A leucine flanked by an arginine and a lysine marks the binding site of this bacterial DUF6884 domain-containing protein, placing a nonpolar side chain among positive charges. The binder is a 66-residue minibinder.

Target sequence: MKKTIVLISCASQKLKHKAEAQDLYISQIFRASLAYAKSLNPDKIFILSAKYHLLKLDNVIEHYNTTLSKIPENKRKDGLIVLNSDQKTEWGIHVLKQLSEHTNLSNDEFIFLAGQEYIKPLKNSIENFKNPLEGLKPGQRLKHLKNCLI

Starting binder sequence: QPLDFDAELYRMLMTYRSIRANGGEPTSDQYLLLIDFQVPVEEVDDTVDELEKELGVPSTASLRKQ

Structure prediction before any mutation:
């Protein structure tokens, strides 16, 4: 039976102590994305973490300073880890292996609420890929997320 | 208020514009916040314009003509 899987990217603002993944990310944009994901009534929701790879909402994890997102080298504070191209490829392989343990990469529908740097290592291995926010300007993207929340 | 991110985003973008106007550089954390909201640096001004329309506040577009 075909399943609907939603993947949400992590966010930079995090609690300073151990928490379930769904509670660790404290920005309103993350909370809006999670609420939107739930509104789709999917079979599964996962979080894409630069450090922990694929997370269930209730996995207990710690604060981290790792990102796949592009940030200029001169803007990187001490301790920020930004994955390079090879590391992003290895990250993607790891995530896909975890996904295949819970899903069918060829048959299931995958909806991404995530930045392009998190999508790129994964999309060519997923047959039924969707990005409902693709092509929207930032204001349109936020309006779309708000209109689906009640 | 679970979905007050329009005001949060607007304040963050206006802070960024103020730093830029004074010749400063945004911090690493401010760059990460732009990334969280998926607002590219080059789209900051356009995003402010959109939010001002959505929020019903006076436009600040004239302050960018320099």
């Amino acid at each position: 039976m075909k399943k609907t899987i939603v993947l949400i990217s992590c966010a930079s603002q995090k609690l300073k102590h151990k928490a379930e993944a769904q509670d660790l990310y404290i920005s309103q944009i993350f909370r809006a994305s999670l609420a939107y994901a739930k509104s789709l009534n999917p079979d599964k929701i996962f979080i894409l973490s630069a450090k922990y790879h694929l997370l269930k909402l209730d996995n207990v994890i710690e604060h981290y300073n790792t990102t796949l997102s592009k940030i200029p080298e001169n803007k990187r504070k001490d301790g920020l880890i930004v994955l390079n191209s090879d590391q992003k490829t290895e990250w993607g392989i790891h995530v896909l292996k975890q996904l295949s343990e819970h899903t069918n990469l060829s048959n299931d529908e995958f909806i991404f609420l995530a930045g392009q740097e998190y999508i790129k290592p994964l999309k060519n291995s997923i047959e039924n890929f969707k990005n409902p926010l693709e092509g929207l300007k930032p204001g349109q993207r936020l309006k779309h997320l708000k209109n689906c929340l009640i | 208020q679970p979905l007050d991110f329009d005001a949060e985003l607007y304040r963050m973008l206006m802070t960024y514009r103020s730093i830029r106007a004074n010749g400063g550089e945004p911090t690493s954390d401010q760059y990460l916040l732009l990334i969280d909201f998926q607002v590219p640096v080059e789209e900051v001004d356009d995003t402010v314009d959109e939010l001002e329309k959505e929020l019903g506040v006076p436009s600040t577009a004239s302050l960018r003509k320099q």

All structures and binding effects are computed rather than measured. Each candidate carries mutations in the binder and is compared with its parent, the best design so far.

As a result of p.Glu25Leu/p.Glu50Asp, predicted affinity decreases. In the parent, loop residue Glu25 forms a salt bridge with target Lys75, and Glu50 in helix 3 hydrogen-bonds to the backbone of target Gly139. Removing one charge and shortening the other side chain could disrupt either contact, but the candidate cannot be placed reliably on the target.

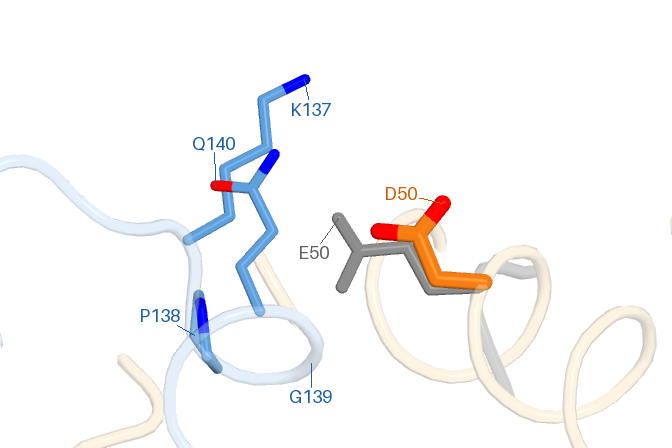
The p.Glu50Asp site, with the old side chain gray, the new one orange, and target Lys137, Pro138, Gly139 and Gln140 blue. Each close-up shows one of several predicted models, with close polar atoms joined by dashes; the description keeps to bonds found in a majority of the models.

The binder with p.Ser62Gly is predicted to roughly match the parent. Neither residue makes a lasting target contact from this loop position, and serine stays.

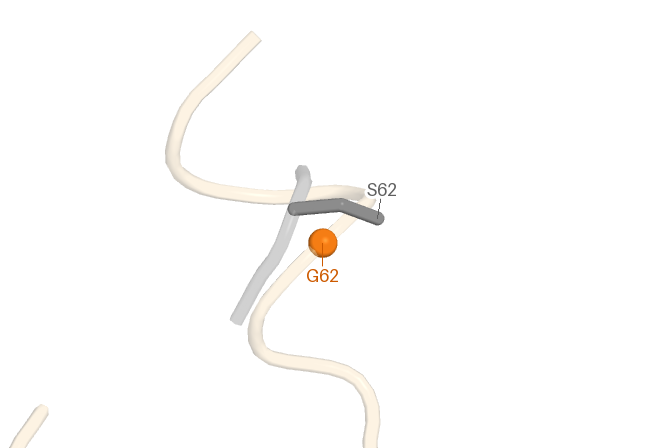
The p.Ser62Gly site, with no target residue near enough to draw.

The p.Tyr10Arg substitution greatly enhances predicted affinity for the target. Neither side chain at this helix 1 position steadily touches the target, so the effect appears indirect. Binder Gln1 gains a backbone hydrogen bond to target Arg31, while Phe5 and Glu8 gain packing on target Leu145 and Leu142, respectively. Some packing on target Gln28, Lys146 and Leu149 is lost. This candidate becomes the parent.

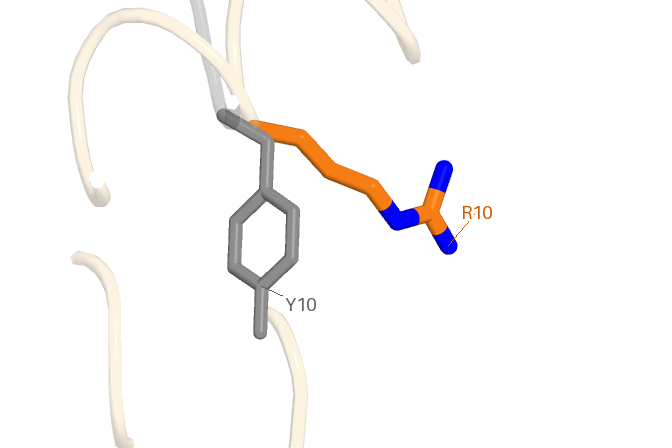
The p.Tyr10Arg site, with no target residue in drawing range.

As a result of p.Thr15Val, computed affinity decreases. This helix 1 position has no stable target contact before or after. Elsewhere, binder Ile35 leaves target Ser12 and binder Gln38 loses its hydrogen bond to target Ser9, suggesting an indirect cost.

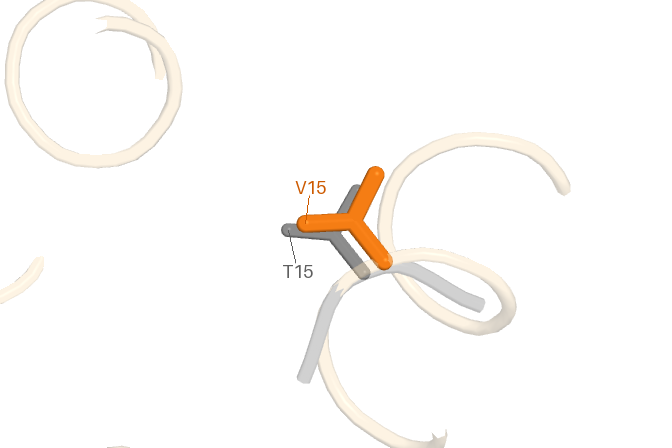
The p.Thr15Val site, with no target residue close enough to show.

The binder with p.Leu13Ala/p.Glu54Arg is predicted to outbind the parent. Position 13 in helix 1 makes no steady target contact in either form. In helix 3, Glu54 has a salt bridge with target Lys143, whereas Arg54 lies against target Gly139 and Gln140. The new packing may outweigh the like charge now close to Lys143, although the two mutations are not separated here. Both are carried forward.

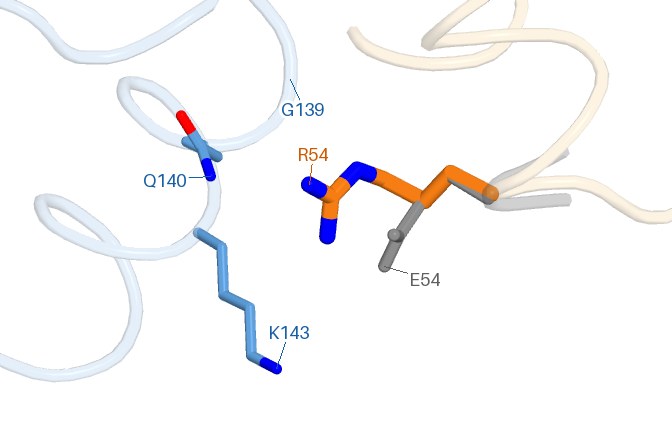
The p.Glu54Arg site with target Gly139, Gln140 and Lys143.

The p.Phe5Leu/p.Tyr31Ala pair reduces modelled affinity for the target. Leu5 in helix 1 preserves the packing on target Ala32, Leu145 and Lys146. In helix 2, Tyr31 rests on target Ile71, Pro72 and Lys75, while Ala31 only grazes Ile71 and Lys75. Losing the broad tyrosine ring is the likelier cause.

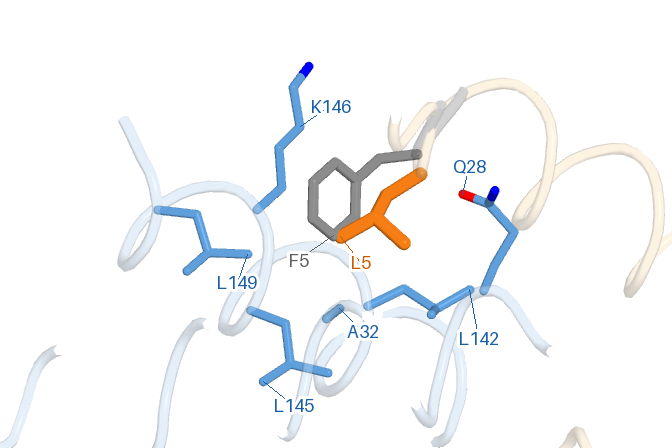
The p.Phe5Leu site with target residues including Ala32, Leu145 and Lys146.

As a result of p.Ile35Lys, predicted affinity falls sharply. Ile35 in helix 2 fits against target Ser12, Thr67 and Ser69. Lysine instead reaches target Cys10, Ala11 and Tyr118, hydrogen-bonding to the tyrosine. That bond probably cannot repay the lost packing and the cost of drawing a charge into the interface.

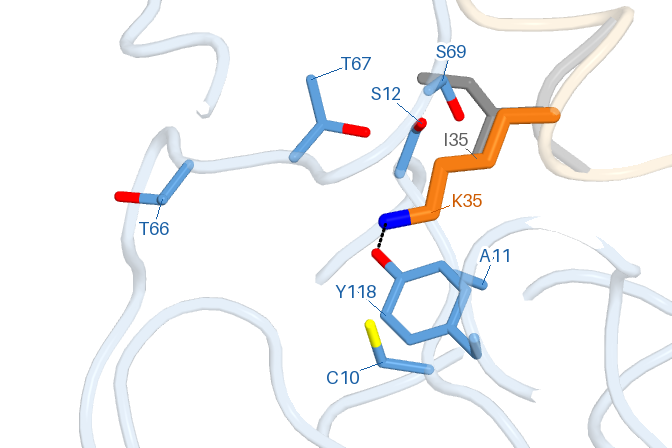
The p.Ile35Lys site with target residues including Cys10, Ala11, Ser12, Thr67, Ser69 and Tyr118.

The binder with p.Arg11Trp is expected to bind far more weakly than the parent. Arg11 in helix 1 only brushes target Gln13, and tryptophan packs against it. However, binder Asp4 loses its backbone hydrogen bond to target Gln28, and binder Asp6 its salt bridge with target Lys146. The bulky ring may shift how the helix sits.

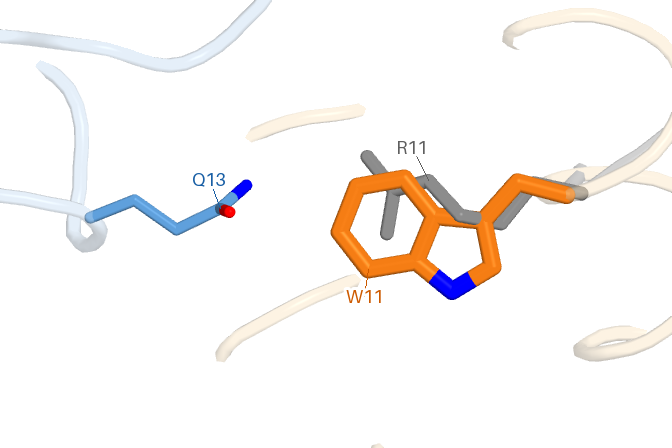
The p.Arg11Trp site with target Gln13.

The p.Glu8Asp/p.Ser28Ala pair greatly reduces computed affinity. In helix 1, the shorter Asp8 keeps contact with target Gln28 but not Leu142. In helix 2, Ala28 still touches target Lys75 but gives up serine's hydrogen bond to that residue's backbone and its packing on target Lys77. Either mutation could be responsible.

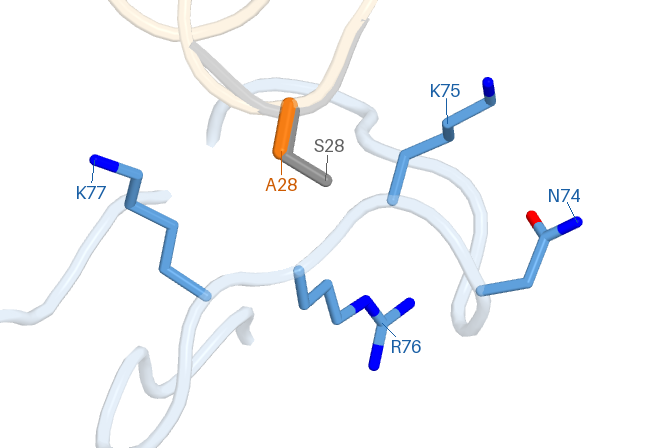
The p.Ser28Ala site with target Asn74, Lys75, Arg76 and Lys77.

As a result of p.Arg54Gln, predicted affinity drops steeply. Glutamine retains contact with target Gly139 but loses Gln140. Arginine's reach or its flat guanidinium group therefore seems worth more than relief from the like charge of target Lys143.

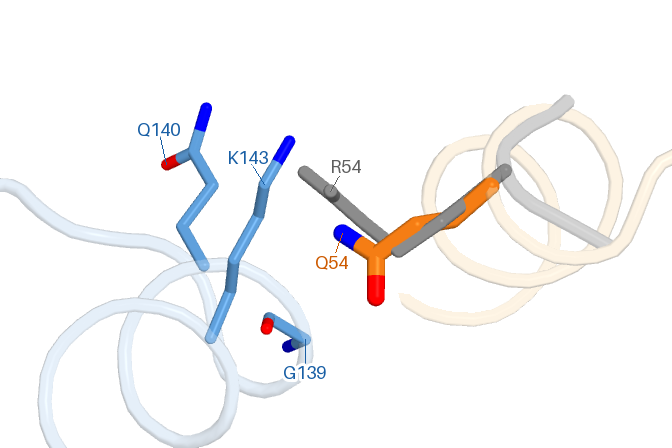
The p.Arg54Gln site with target Gly139, Gln140 and Lys143.

The binder with p.Phe5Leu alone about matches the parent in predicted affinity. Leucine covers target Ala32, Leu145 and Lys146 as phenylalanine does, so an aromatic ring appears unnecessary. This points to p.Tyr31Ala as the liability in the earlier pair. The parent keeps Phe5.

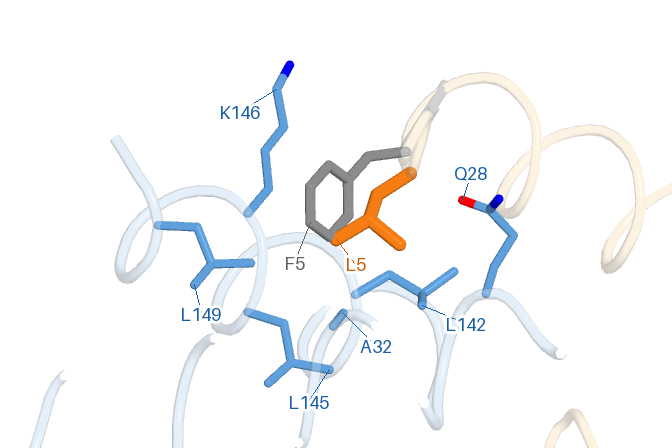
The p.Phe5Leu site with target Gln28, Ala32, Leu142, Leu145, Lys146 and Leu149.

The p.Asp4Gln/p.Gln38Val pair strongly reduces modelled affinity. Both positions lie in loops. In the parent, the Asp4 backbone hydrogen-bonds to target Gln28, while Gln38 hydrogen-bonds to target Ser9, touches Gly115 and bonds through its backbone to Arg141. Valine cannot supply a side-chain hydrogen bond, but the candidate's binding geometry is too uncertain to assign a cause.

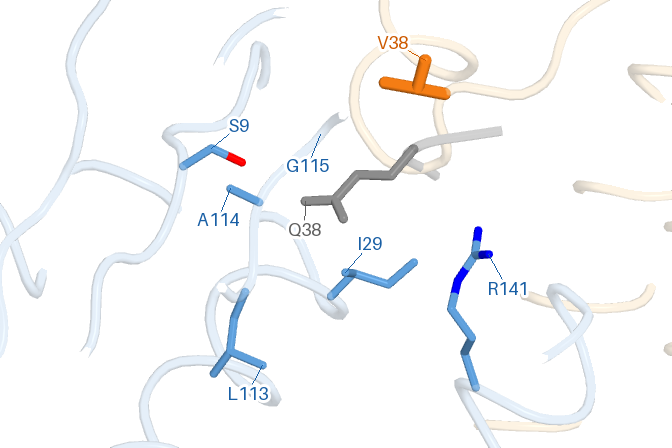
The p.Gln38Val variant laid onto the parent's pose, with target residues including Ser9, Gly115 and Arg141.

As a result of p.Glu8Asp/p.Arg54Lys, computed affinity decreases greatly. Asp8 retains contact with both target Gln28 and Leu142 this time, while Lys54 keeps target Gly139 and loses Gln140. The bonds from binder Asp4 and Asp6 to the target also disappear. Conserving both charges is evidently insufficient, though the mutations' separate costs are unknown.

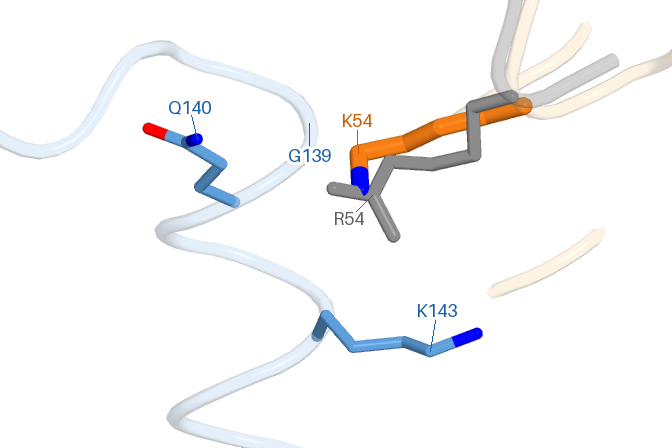
The p.Arg54Lys site with target Gly139, Gln140 and Lys143.

The binder with p.Leu3Ile is predicted to bind about as well as the parent. Both isomers lie against target Arg31 and Ala32 from the N-terminal loop, although neighboring Asp4 loses its backbone bond to target Gln28. Leu3 is retained.

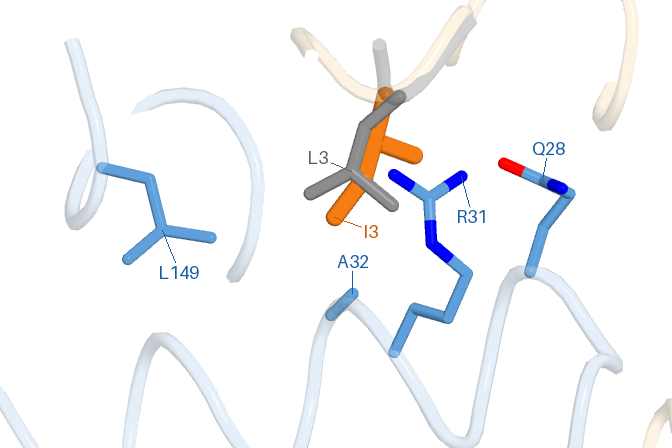
The p.Leu3Ile site with target Gln28, Arg31, Ala32 and Leu149.

The p.Pro26Asp substitution sharply reduces predicted affinity. The Pro26 backbone hydrogen-bonds to target Lys75, and no dependable pose emerges for the candidate. An acid might seem suited to this lysine-rich region, but proline's rigidity may be what holds the binder loop in position.

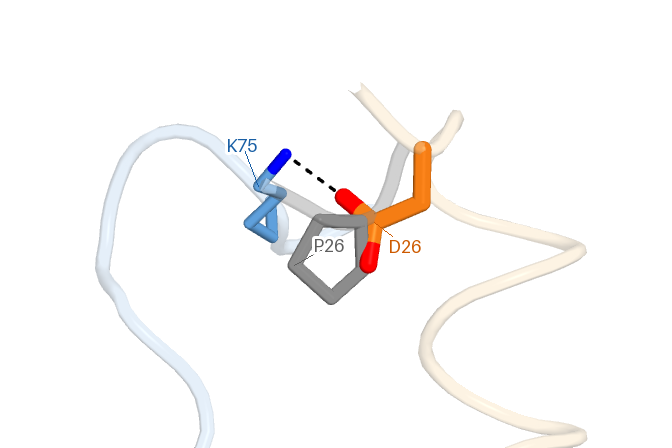
The p.Pro26Asp site with target Lys75.

As a result of p.Asp29Glu/p.Glu50Asp, modelled affinity decreases. Glu29 in helix 2 preserves the salt bridge with target Lys77 and adds packing there. Asp50 touches only target Lys137, losing glutamate's packing on Pro138 and Gly139 and its hydrogen bonds to the backbone of Gly139 and Gln140. The shorter acid probably cannot reach the start of this target helix, where free amide groups suit a carboxylate.

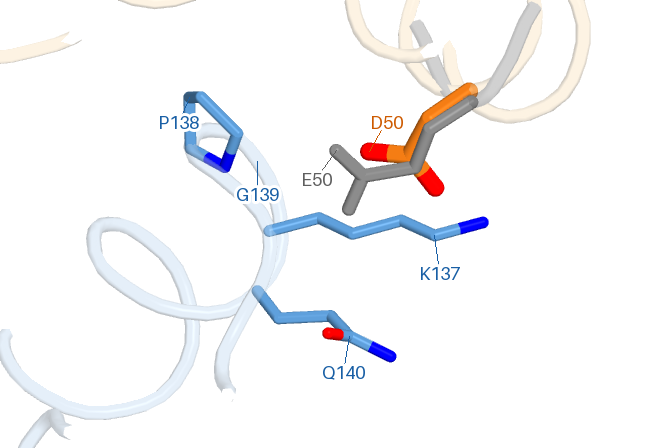
The p.Glu50Asp site with target Lys137, Pro138, Gly139 and Gln140.

The binder with p.Ser28Ala alone roughly matches the parent in computed affinity. The hydrogen bond to the backbone of target Lys75 is again lost, while binder Asp29 takes up packing on target Lys77. The earlier loss with p.Glu8Asp/p.Ser28Ala thus likely reflects Asp8 or the combination. Ser28 stays.

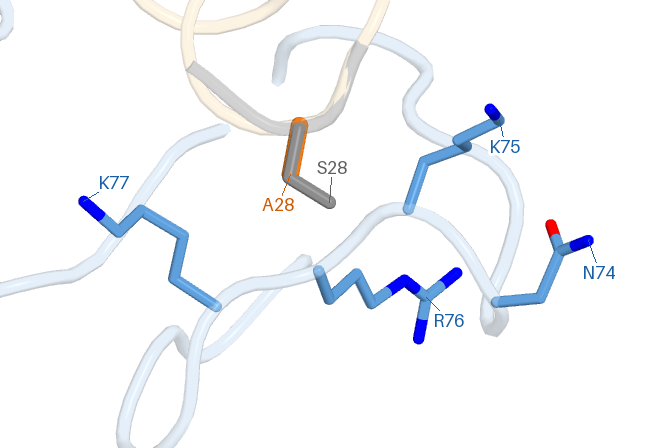
The p.Ser28Ala site beside target Asn74, Lys75, Arg76 and Lys77.

The p.Gln1Asp/p.Arg54Tyr pair greatly reduces predicted affinity. At the N-terminus, Asp1 loses the backbone hydrogen bond to target Arg31, and binder Leu3 also parts from that residue. Tyr54 contacts target Gly139, Gln140 and Lys143, so reaching Gln140 does not by itself ensure a favorable result. The cost may lie at either position.

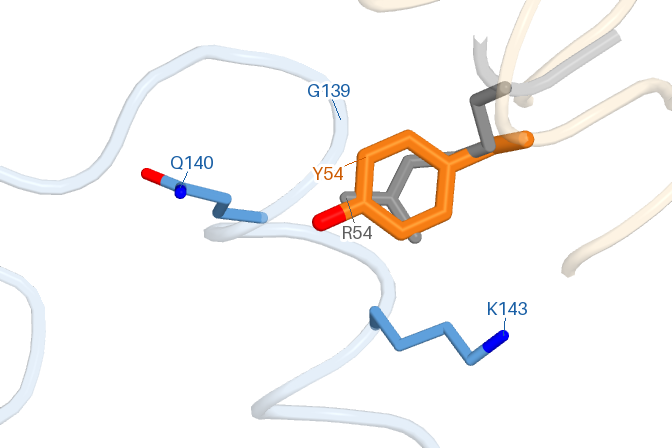
The p.Arg54Tyr site with target Gly139, Gln140 and Lys143.

As a result of p.Ala13Leu/p.Phe37Leu, expected affinity falls steeply. The restored Leu13 has no steady target contact. In helix 2, Phe37 only skims target Ile29 and Arg141, whereas Leu37 packs against the former and makes a backbone hydrogen bond to the latter. These local gains do not explain the result. Binder Asp4 and Asp6 lose their bonds to the target, which may reflect altered packing within the binder.

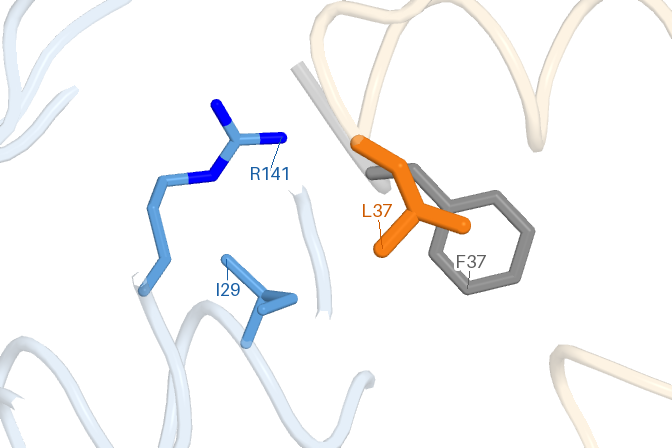
The p.Phe37Leu site with target Ile29 and Arg141.

The best design overall carries p.Tyr10Arg/p.Leu13Ala/p.Glu54Arg. It is predicted to bind far better than the starting binder, and its interface is modelled with confidence.

Final binder sequence: QPLDFDAELRRMAMTYRSIRANGGEPTSDQYLLLIDFQVPVEEVDDTVDELEKRLGVPSTASLRKQ

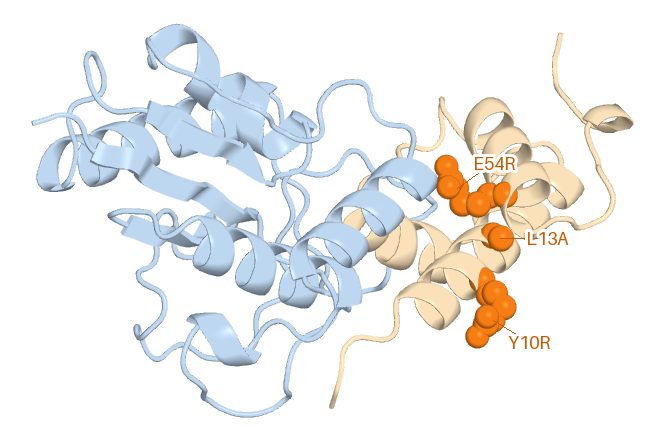
The final complex, with the target pale blue, the binder pale orange and the side chains that differ from the start as orange spheres.

The predictions favor a binder that sets nonpolar side chains against the target's helices and precisely placed polar groups nearby. Binder position 3 accepts leucine or isoleucine beside target Arg31 and Ala32, and position 5 accepts phenylalanine or leucine against target Leu145 and Lys146. Binder Glu8, Leu9 and Met12 cover target Leu142. At target Gly139 and Gln140, the favored partners are Glu50 and Arg54, despite the nearby positive charge. Binder Arg10 is strongly favored over tyrosine without making a steady contact itself.

Along the target's loops, the predictions favor binder Pro26 and a large side chain such as Tyr31 near target Lys75, with nonpolar Ile35 against target Ser12, Thr67 and Ser69. The modelled interface also includes salt bridges from binder Glu25 and Asp29 to target Lys75 and Lys77, and hydrogen bonds from binder Asp36 to target Ser12 and Gln13 and from binder Gln38 to target Ser9. The hydroxyl of binder Ser28 appears dispensable. The predictions disfavor Trp11, Val15, Asp26, Lys35 and Gln54 in the binder. On evidence from paired mutations only, they also argue against shortening Glu8 or Glu50 to aspartate and against replacing Gln38 with valine.